Target, the type III secretion chaperone SycN from Gammaproteobacteria: MGIELVLDELAYLWGIPLSLEKGAIQIIGKDGSEWFLECPDDSGLLTIHTSLGLRPETVKEYQYWLSLNTNRSKLSFSWVGLQKGIVCLGVSLPSEFLDATLLSNLFDNLYELRENLIQH

Starting nanobody (VHH): EVQLQESGGGLVQAGGSLRLSCAASGSIFSIYLMGWYRQAPGKQREVVAVIFANGLTLYVDSVKGRFTISRDNAKNTVYLQMNSLKPEDTAVYYCNVDLFGGPLRNEWGKGTLVTVSS

In silico complex, binder last:
């Protein structure tokens, strides 16, 4: 039920330790990709996000990335945003809907989408 | 700035139906997630159902098969069709939205009371 139990179960499935530190976990993928799982103390949304390492510089580039948020066939239930000028990909939802299986699937889906978006 | 206006609550007999609506207005660029939450007397507010921008929905187990969340993106409105209502569904129901494009913002409605009599 609680997010701590879900994270314990996921840590067992993945075979790595997962623990919240100040409401967040950083995970480094085998390819060096950086992942963040954020769960604020209050009843906020749990968010999984990753940097694409891309910095838009022109209006056309900004429009391309932000317009993806209306392309549901491409993003499904993910979002694209900017963090300190760098393109980020993520998903957010209430933690009450999560179990370890769903959380693992969300990471897998985001990883595949990230690879597709980087390769264009 | 976003304003939420909820409607549709009321008193209904067990087994009955109600449809809640929540319209979002103001400076809205895009809405990522819309949802319904409820708070029964003496309990914490809990999520009931959410709907993503792509139309994907999630429900808590206690309402699956009885409640349906939907959204009208042209009107920035979320609905909750509540069928087969039970006394344990009695609560104040709150609308919530999350927006794209910056730090996510939780905007809450003032709530609408649903009372289900046995």
């Amino acid at each position: 039920m609680g997010i701590e139990l879900v994270l314990d179960e996921l840590a067992y499935l993945w075979g790595i330790p997962l623990s919240l530190e100040k409401g967040a976990i950083q995970i480094i993928g085998k390819d060096g990709s950086e992942w963040f799982l954020e769960c604020p103390d209050d009843s906020g949304l749990l968010t999984i996000h990753t940097s694409l390492g891309l910095r838009p510089e022109t209006v056309k580039e900004y429009q391309y990335w932000l317009s993806l948020n209306t392309n549901r066939s491409k993003l499904s239930f993910s979002w694209v945003g900017l963090q300190k000028g760098i393109v980020c990909l993520g998903v957010s939802l209430p933690s009450e809907f999560l179990d370890a299986t769903l959380l693992s699937n969300l990471f897998d889906n985001l990883y595949e989408l990230r690879e597709n978006l980087i390769q264009h | 700035e976003v304003q939420l206006q909820e409607s549709g609550g009321g008193l209904v007999q067990a087994g009955g139906s109600l449809r809640l609506s929540c319209a979002a207005s103001g400076s809205i660029f895009s809405i990522y997630l819309m949802g319904w939450y409820r708070q029964a007397p003496g309990k914490q507010r809990e999520v009931v159902a959410v709907i993503f921008a792509n139309g994907l929905t999630l429900y808590v187990d206690s309402v699956k098969g009885r409640f349906t969340i939907s959204r009208d993106n042209a009107k920035n409105t979320v609905y909750l069709q509540m069928n087969s209502l039970k006394p344990e569904d009695t609560a104040v129901y709150y609308c919530n939205v999350d927006l794209f494009g910056g730090p996510l913002r939780n905007e809450w409605g003032k709530g609408t009371l649903v009372t289900v009599s046995s």

The site on SycN spanned strand residues such as Leu45, Trp79 and Ser92, loop residues including Ser43 and Phe77, and helical residues including Asn69, Arg72 and Phe97. The nanobody met it with all three CDRs and part of its framework. Replacements were always made in the nanobody, which is numbered sequentially here, without an antibody numbering scheme. All structures and effects below were predicted by computer, and no binding was measured.

## Candidate 1

The first candidate had phenylalanine in place of Tyr32 in CDR1. The tyrosine had hydrogen-bonded to the backbone of the target's Phe77 and Ser92, and rested against both residues as well as Ser78 and Trp79. Predicted binding was greatly reduced, and no reliable complex emerged. Phenylalanine lacks only the hydroxyl, which suggested that those hydrogen bonds anchored the loop.

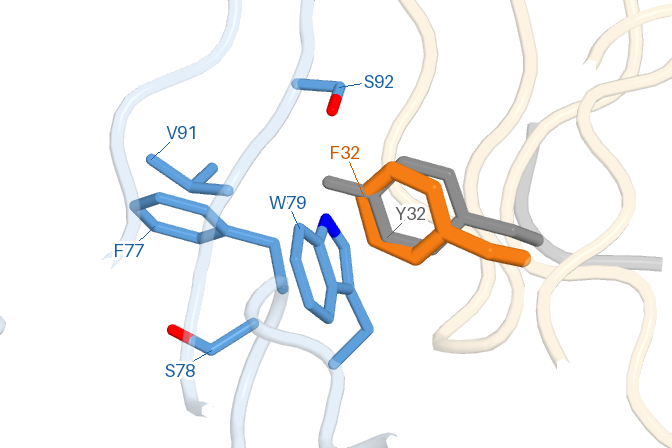
Phenylalanine in place of Tyr32 near the target's Phe77, Trp79 and Ser92, with the old side chain gray, the new one orange and target residues blue. Each close-up shows one of several predicted models, with close polar atoms joined by dashes; the text counts only contacts that most of the models share.

## Candidate 2

Tryptophan was put in place of Phe52, a CDR2 residue that lay against the target's Phe77. Predicted binding was essentially unchanged. The larger ring kept that contact, reached the target's Leu93 and hydrogen-bonded to its Ser92 backbone, while the nanobody's Val60 lost touch with Phe97. Gains and losses may have canceled out, and Phe52 stayed.

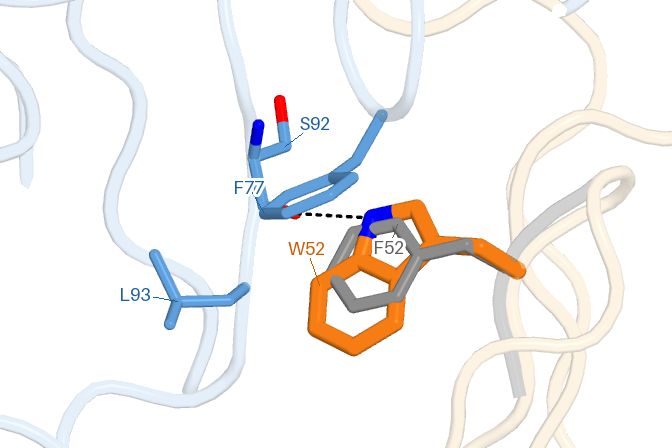
Tryptophan in place of Phe52, beside the target's Phe77, Ser92 and Leu93.

## Candidate 3

This candidate carried arginine in place of Tyr32, the residue bonded to the target backbone at Phe77 and Ser92. It underperformed badly in silico, and its position on the target was uncertain. Arginine can donate hydrogen bonds, but a flexible, charged chain was probably a poor substitute for a rigid ring beside the target's aromatic residues.

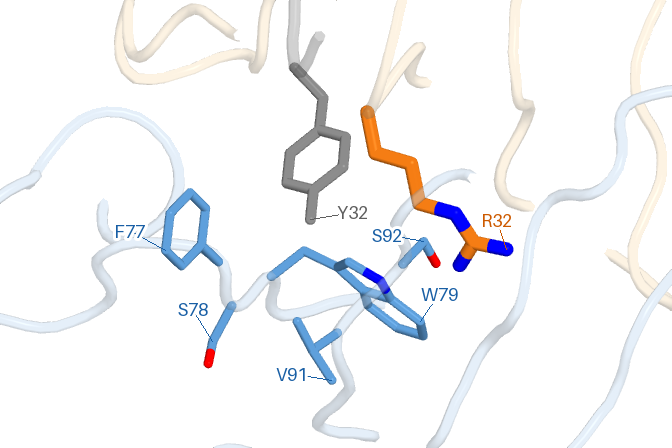
Arginine in place of Tyr32, with the target's Phe77, Ser78, Trp79 and Ser92.

## Candidate 4

Three replacements came together: leucine in place of Tyr32, isoleucine in place of Val50 and tyrosine in place of Phe52. On the target, Tyr32 had bridged Phe77 and Ser92, Val50 had touched Pro94 and Phe97, and Phe52 had leaned on Phe77. The predicted effect was strongly negative, with no dependable binding mode. This candidate alone could not show which replacement was responsible.

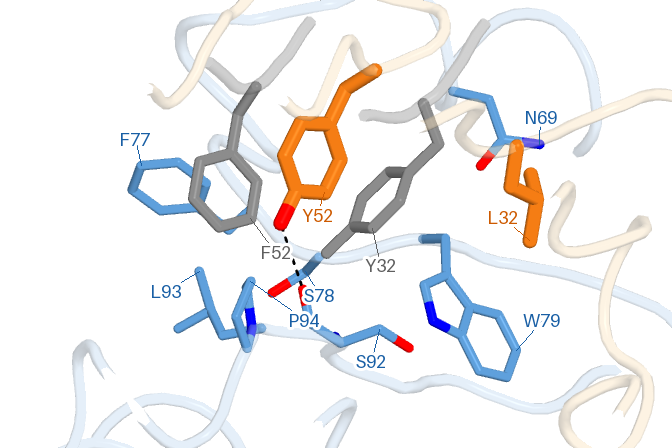
Leucine in place of Tyr32 and tyrosine in place of Phe52, near the target's Phe77, Trp79 and Ser92.

## Candidate 5

Leucine in place of Tyr32 was then tested alone, removing the ring and hydroxyl that had engaged the target's Phe77 and Ser92. Predicted binding fell sharply, and the complex could not be modelled with confidence. Hydrophobic bulk was apparently insufficient here. This replacement could by itself account for the previous result, leaving the two CDR2 replacements unjudged.

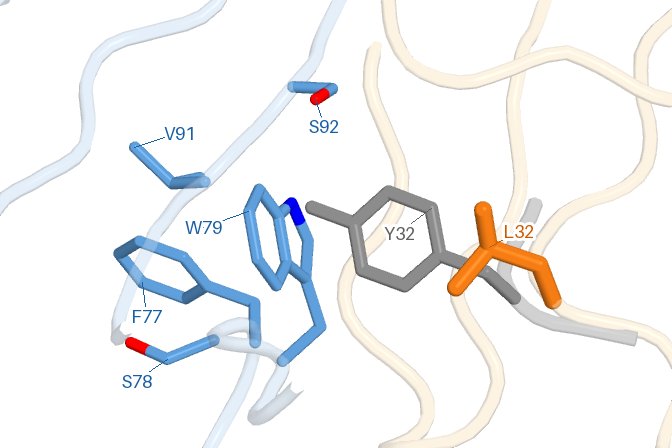
Leucine in place of Tyr32, laid onto the earlier design's pose near the target's Phe77, Trp79 and Ser92.

## Candidate 6

This candidate combined serine in place of Ala53, valine in place of Asp98 and tyrosine in place of Phe100. Ala53 in CDR2 had grazed the target's Arg72. In CDR3, Asp98 had sat against the target's Leu45, and Phe100 against Asn69 and Trp79. The candidate outperformed the starting design in silico and became the running best, carrying all three replacements forward.

Ser53 still only grazed Arg72, and Val98 kept the Leu45 contact. Tyr100 retained the old packing and added hydrogen bonds to Arg72 and the Asn69 backbone, while the nanobody's Asn106 and Trp108 engaged the target's Ser43. Valine plausibly suited a leucine neighbor better than a carboxylate did, and the new hydroxyl may have helped, but no replacement was isolated.

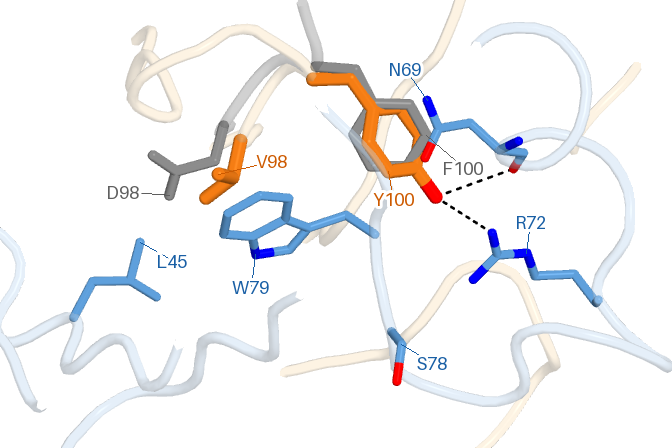
Tyrosine in place of Phe100 and valine in place of Asp98, with the target's Leu45, Asn69, Arg72 and Trp79.

## Candidate 7

Methionine went in place of Val98, whose partner was the target's Leu45. Against the running best, predicted binding was greatly reduced. Met98 touched Leu45 and also reached Ser92, but the nanobody's Asn106 lost its hydrogen bond to the target's Ser43. The longer side chain may have pushed this part of CDR3 out of position.

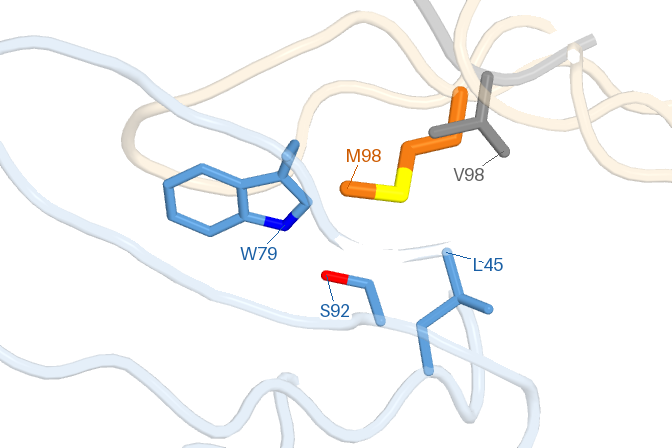
Methionine in place of Val98, near the target's Leu45, Trp79 and Ser92.

## Candidate 8

Here methionine stood in place of Leu33, a CDR1 residue in marginal contact with the target's Leu45 and Pro94. The predicted effect was neutral, so Leu33 was kept. Met33 settled against Pro94, while the nanobody's Tyr100 lost its bond to the target's Asn69 backbone. The position seemed to tolerate a second nonpolar side chain without profiting from it.

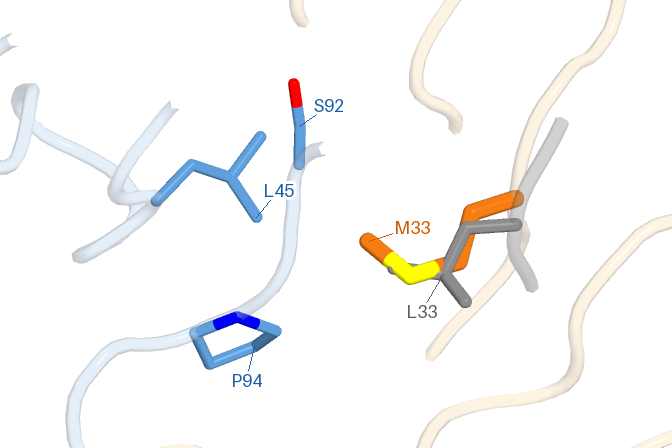
Methionine in place of Leu33, near the target's Leu45, Ser92 and Pro94.

## Candidate 9

The next candidate had lysine in place of Leu33, which only brushed the target's Leu45 and Pro94. It underperformed by a wide margin in silico and gave no trustworthy complex. Since methionine had been tolerated, the likely problem was a charge placed between nonpolar surfaces. Even a lightly engaged position could have strict chemical limits.

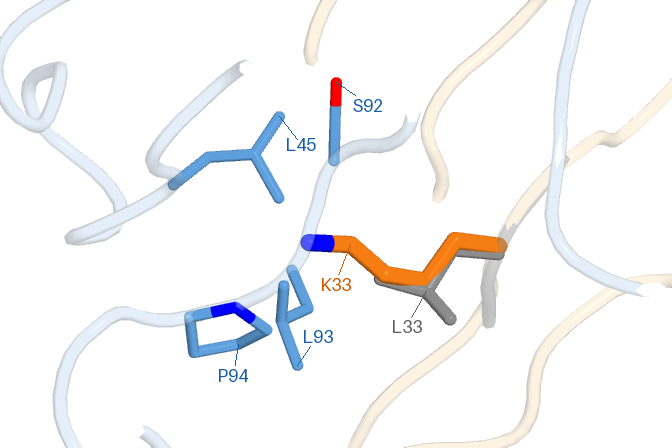
Lysine in place of Leu33, laid onto the earlier design's pose near the target's Leu45 and Pro94.

## Candidate 10

Phenylalanine was introduced in place of Asn106, a CDR3 residue that hydrogen-bonded to the target's Asp41 and Ser43. Predicted binding was reduced. The ring lay against Ser43 but could make neither bond, suggesting that this polar loop was better served by a hydrogen-bonding partner than by extra bulk.

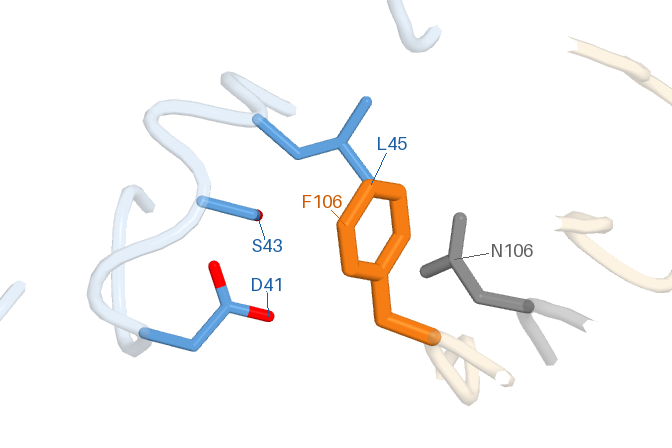
Phenylalanine in place of Asn106, with the target's Asp41, Ser43 and Leu45.

## Candidate 11

This candidate had proline in place of Gly102, a CDR3 residue that had hardly reached the target's Gln83. Predicted binding was improved, and the candidate became the running best. Pro102 nestled against the target's Trp79, Gly81, Leu82, Gln83 and Cys88. Its ring probably covered a surface that glycine left bare, and its restricted backbone may also have steadied the loop.

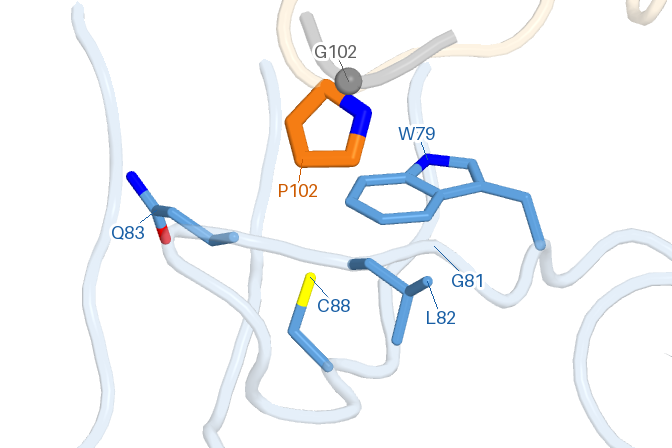
Proline in place of Gly102, with the target's Trp79, Gly81, Leu82, Gln83 and Cys88.

## Candidate 12

Phenylalanine was tried in place of Val98, which rested on the target's Leu45. The predicted effect was large and negative. Phe98 touched both Leu45 and Ser43, but the nanobody's Tyr37 lost its packing on Ser43, and Asn106 lost its bonds to Asp41 and Ser43. As with methionine, a larger side chain seemed to disturb neighboring contacts.

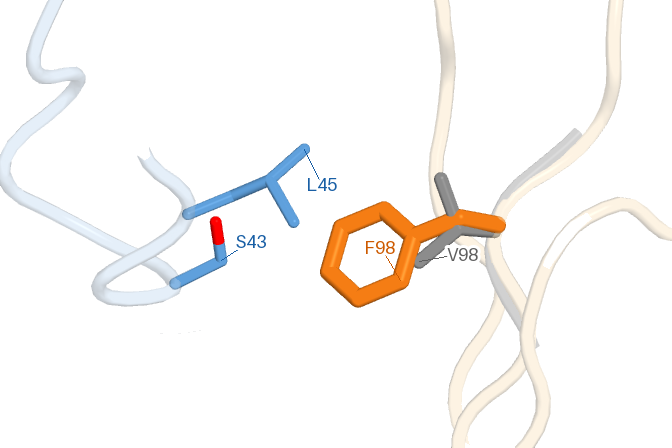
Phenylalanine in place of Val98, beside the target's Ser43 and Leu45.

## Candidate 13

Arginine was set in place of Tyr100, which lay against the target's Asn69 and Trp79 and bonded to the Asn69 backbone. This candidate heavily underperformed the running best in silico. Arg100 kept the packing without the bond. The nanobody's Ser53 and Asn54 gained hydrogen bonds, but its Tyr37 left the target's Ser43 and its Pro102 left Gly81. Losing the aromatic ring and adding a positive charge near the target's Arg72 may both have been costly.

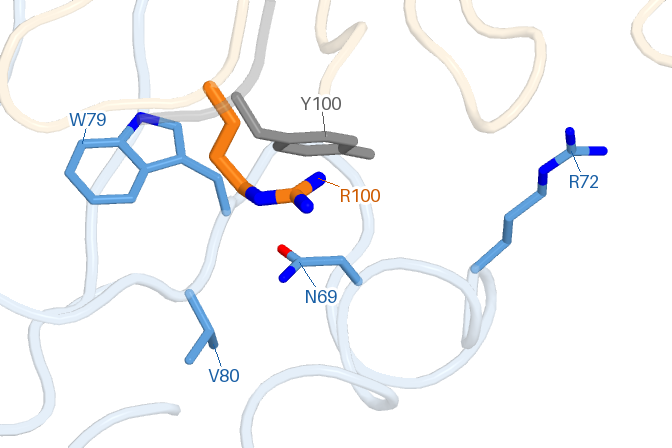
Arginine in place of Tyr100, near the target's Asn69, Arg72 and Trp79.

## Candidate 14

The replacement here was histidine in place of Leu104, a CDR3 residue in contact with the target's Trp79. Predicted binding dropped steeply. His104 touched and hydrogen-bonded to both Trp79 and Ser92, while the nanobody's Pro102 lost contact with the target's Gln83. The contacts did not readily explain so large a drop, though burying a polar ring may have cost more than its bonds returned.

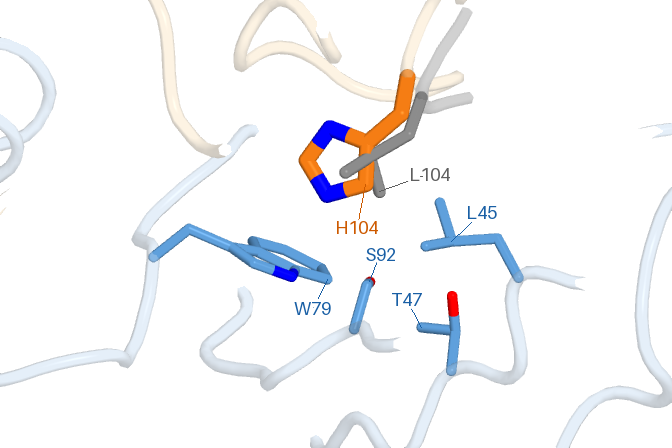
Histidine in place of Leu104, with the target's Leu45, Thr47, Trp79 and Ser92.

## Candidate 15

This candidate brought together proline in place of Leu56, isoleucine in place of Leu58 and lysine in place of Tyr100. The two CDR2 leucines had contacted the target's Phe77 and Phe97, respectively, and Tyr100 had engaged Asn69 and Trp79. The predicted effect was strongly negative, and the docking was unreliable. Lysine echoed the earlier positive charge at position 100, and proline could have distorted CDR2, but their contributions could not be separated.

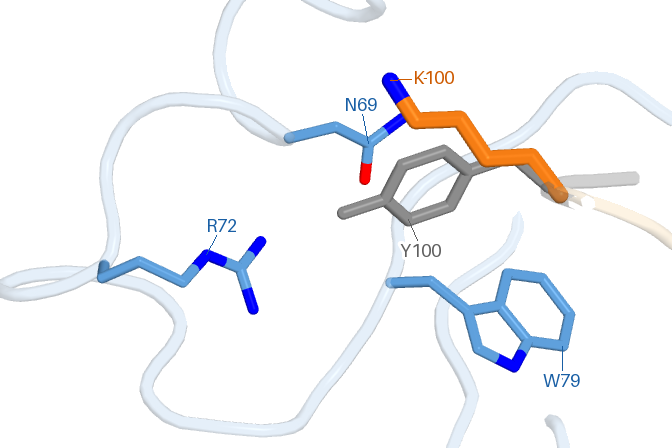
Lysine in place of Tyr100, laid onto the earlier design's pose near the target's Asn69, Arg72 and Trp79.

## Candidate 16

Phenylalanine in place of Tyr32 was tried again, now on the running best. There the tyrosine packed against the target's Trp79 and Ser92 and bonded to the backbone of Phe77 and Ser92. Predicted binding was again greatly reduced. This time a pose was obtained, in which Phe32 kept the packing but lost both bonds, and several CDR2 and CDR3 contacts shifted. That strengthened the inference that the hydroxyl mattered.

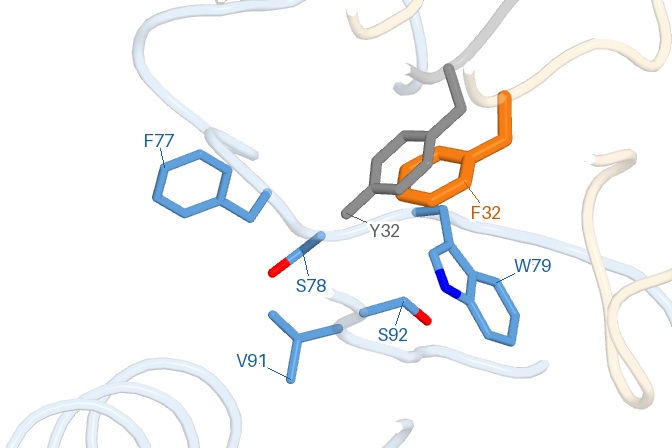
Phenylalanine in place of Tyr32, with the target's Phe77, Ser78, Trp79 and Ser92.

## Candidate 17

Leucine was used in place of Tyr59, a CDR2 residue at the fringe of the target's Phe97. The candidate underperformed in silico. Leu59 was just as peripheral, and the nanobody's Pro102 lost contact with the target's Cys88. The local contacts offered no explanation, although the tyrosine may have supported the nanobody's own structure.

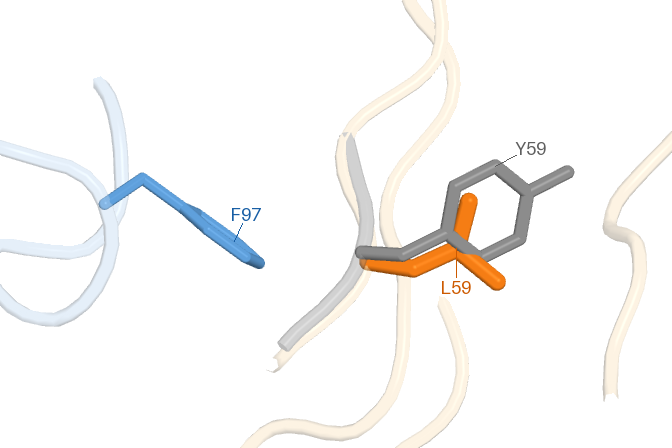
Leucine in place of Tyr59, near the target's Phe97.

## Candidate 18

This candidate had methionine in place of Leu104, which lay against the target's Trp79. The predicted effect was positive, making it the running best. Met104 kept Trp79 and reached Ser92, although the nanobody's Tyr100 lost its bond to the target's Asn69 backbone. Histidine had reached the same two residues, so the benefit probably came from covering them with a flexible, nonpolar chain.

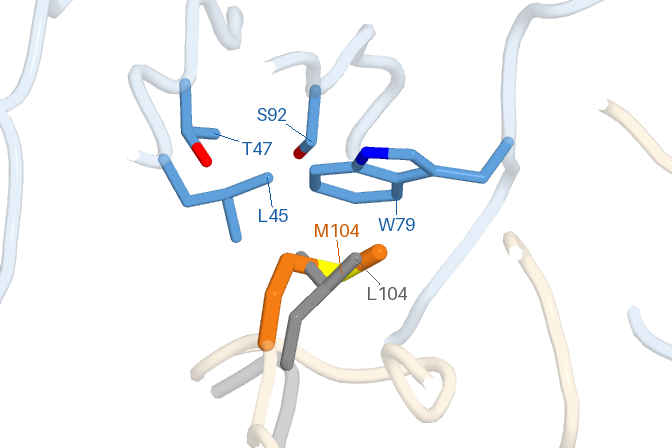
Methionine in place of Leu104, with the target's Leu45, Thr47, Trp79 and Ser92.

## The resulting design

Candidate 18 was the best overall, carrying Ser53, Val98, Tyr100, Pro102 and Met104. It far outperformed the starting design in silico, and its interface was predicted with confidence.

Its sequence: EVQLQESGGGLVQAGGSLRLSCAASGSIFSIYLMGWYRQAPGKQREVVAVIFSNGLTLYVDSVKGRFTISRDNAKNTVYLQMNSLKPEDTAVYYCNVVLYGPPMRNEWGKGTLVTVSS

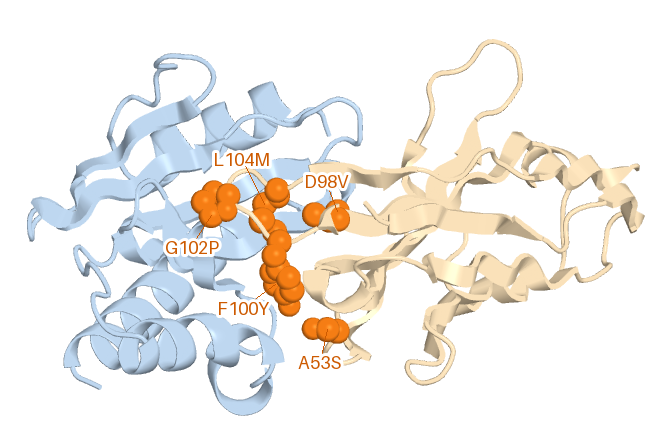
The whole final complex, with the target pale blue, the nanobody pale orange and side chains that differ from the start shown as orange spheres.

## What the predictions favored

The predictions favored a nanobody that surrounded the target's Trp79. Tyrosine at 32 supplied both a ring and hydrogen bonds to the target backbone at Phe77 and Ser92, and no substitute came close. An aromatic residue at 100, proline at 102 and methionine at 104 completed the cover.

Beside the target's Leu45, compact valine was preferred at 98 over methionine or phenylalanine. The target's Asp41 and Ser43 suited a polar partner, Asn106, with the nanobody's Tyr37 and Trp108 also meeting Ser43. The target's Phe77, Pro94 and Phe97 were covered by the nanobody's hydrophobic Val47, Val50, Phe52, Leu56, Leu58 and Val60, although few of these were tested alone. Tryptophan at 52 and methionine at 33 were tolerated.

The predictions argued against positive charge at 32, 33 or 100, extra bulk at 98, histidine at 104, phenylalanine at 106 and leucine at 59. Added contacts tended to pay off when their chemistry suited the surface and the main anchors stayed in place.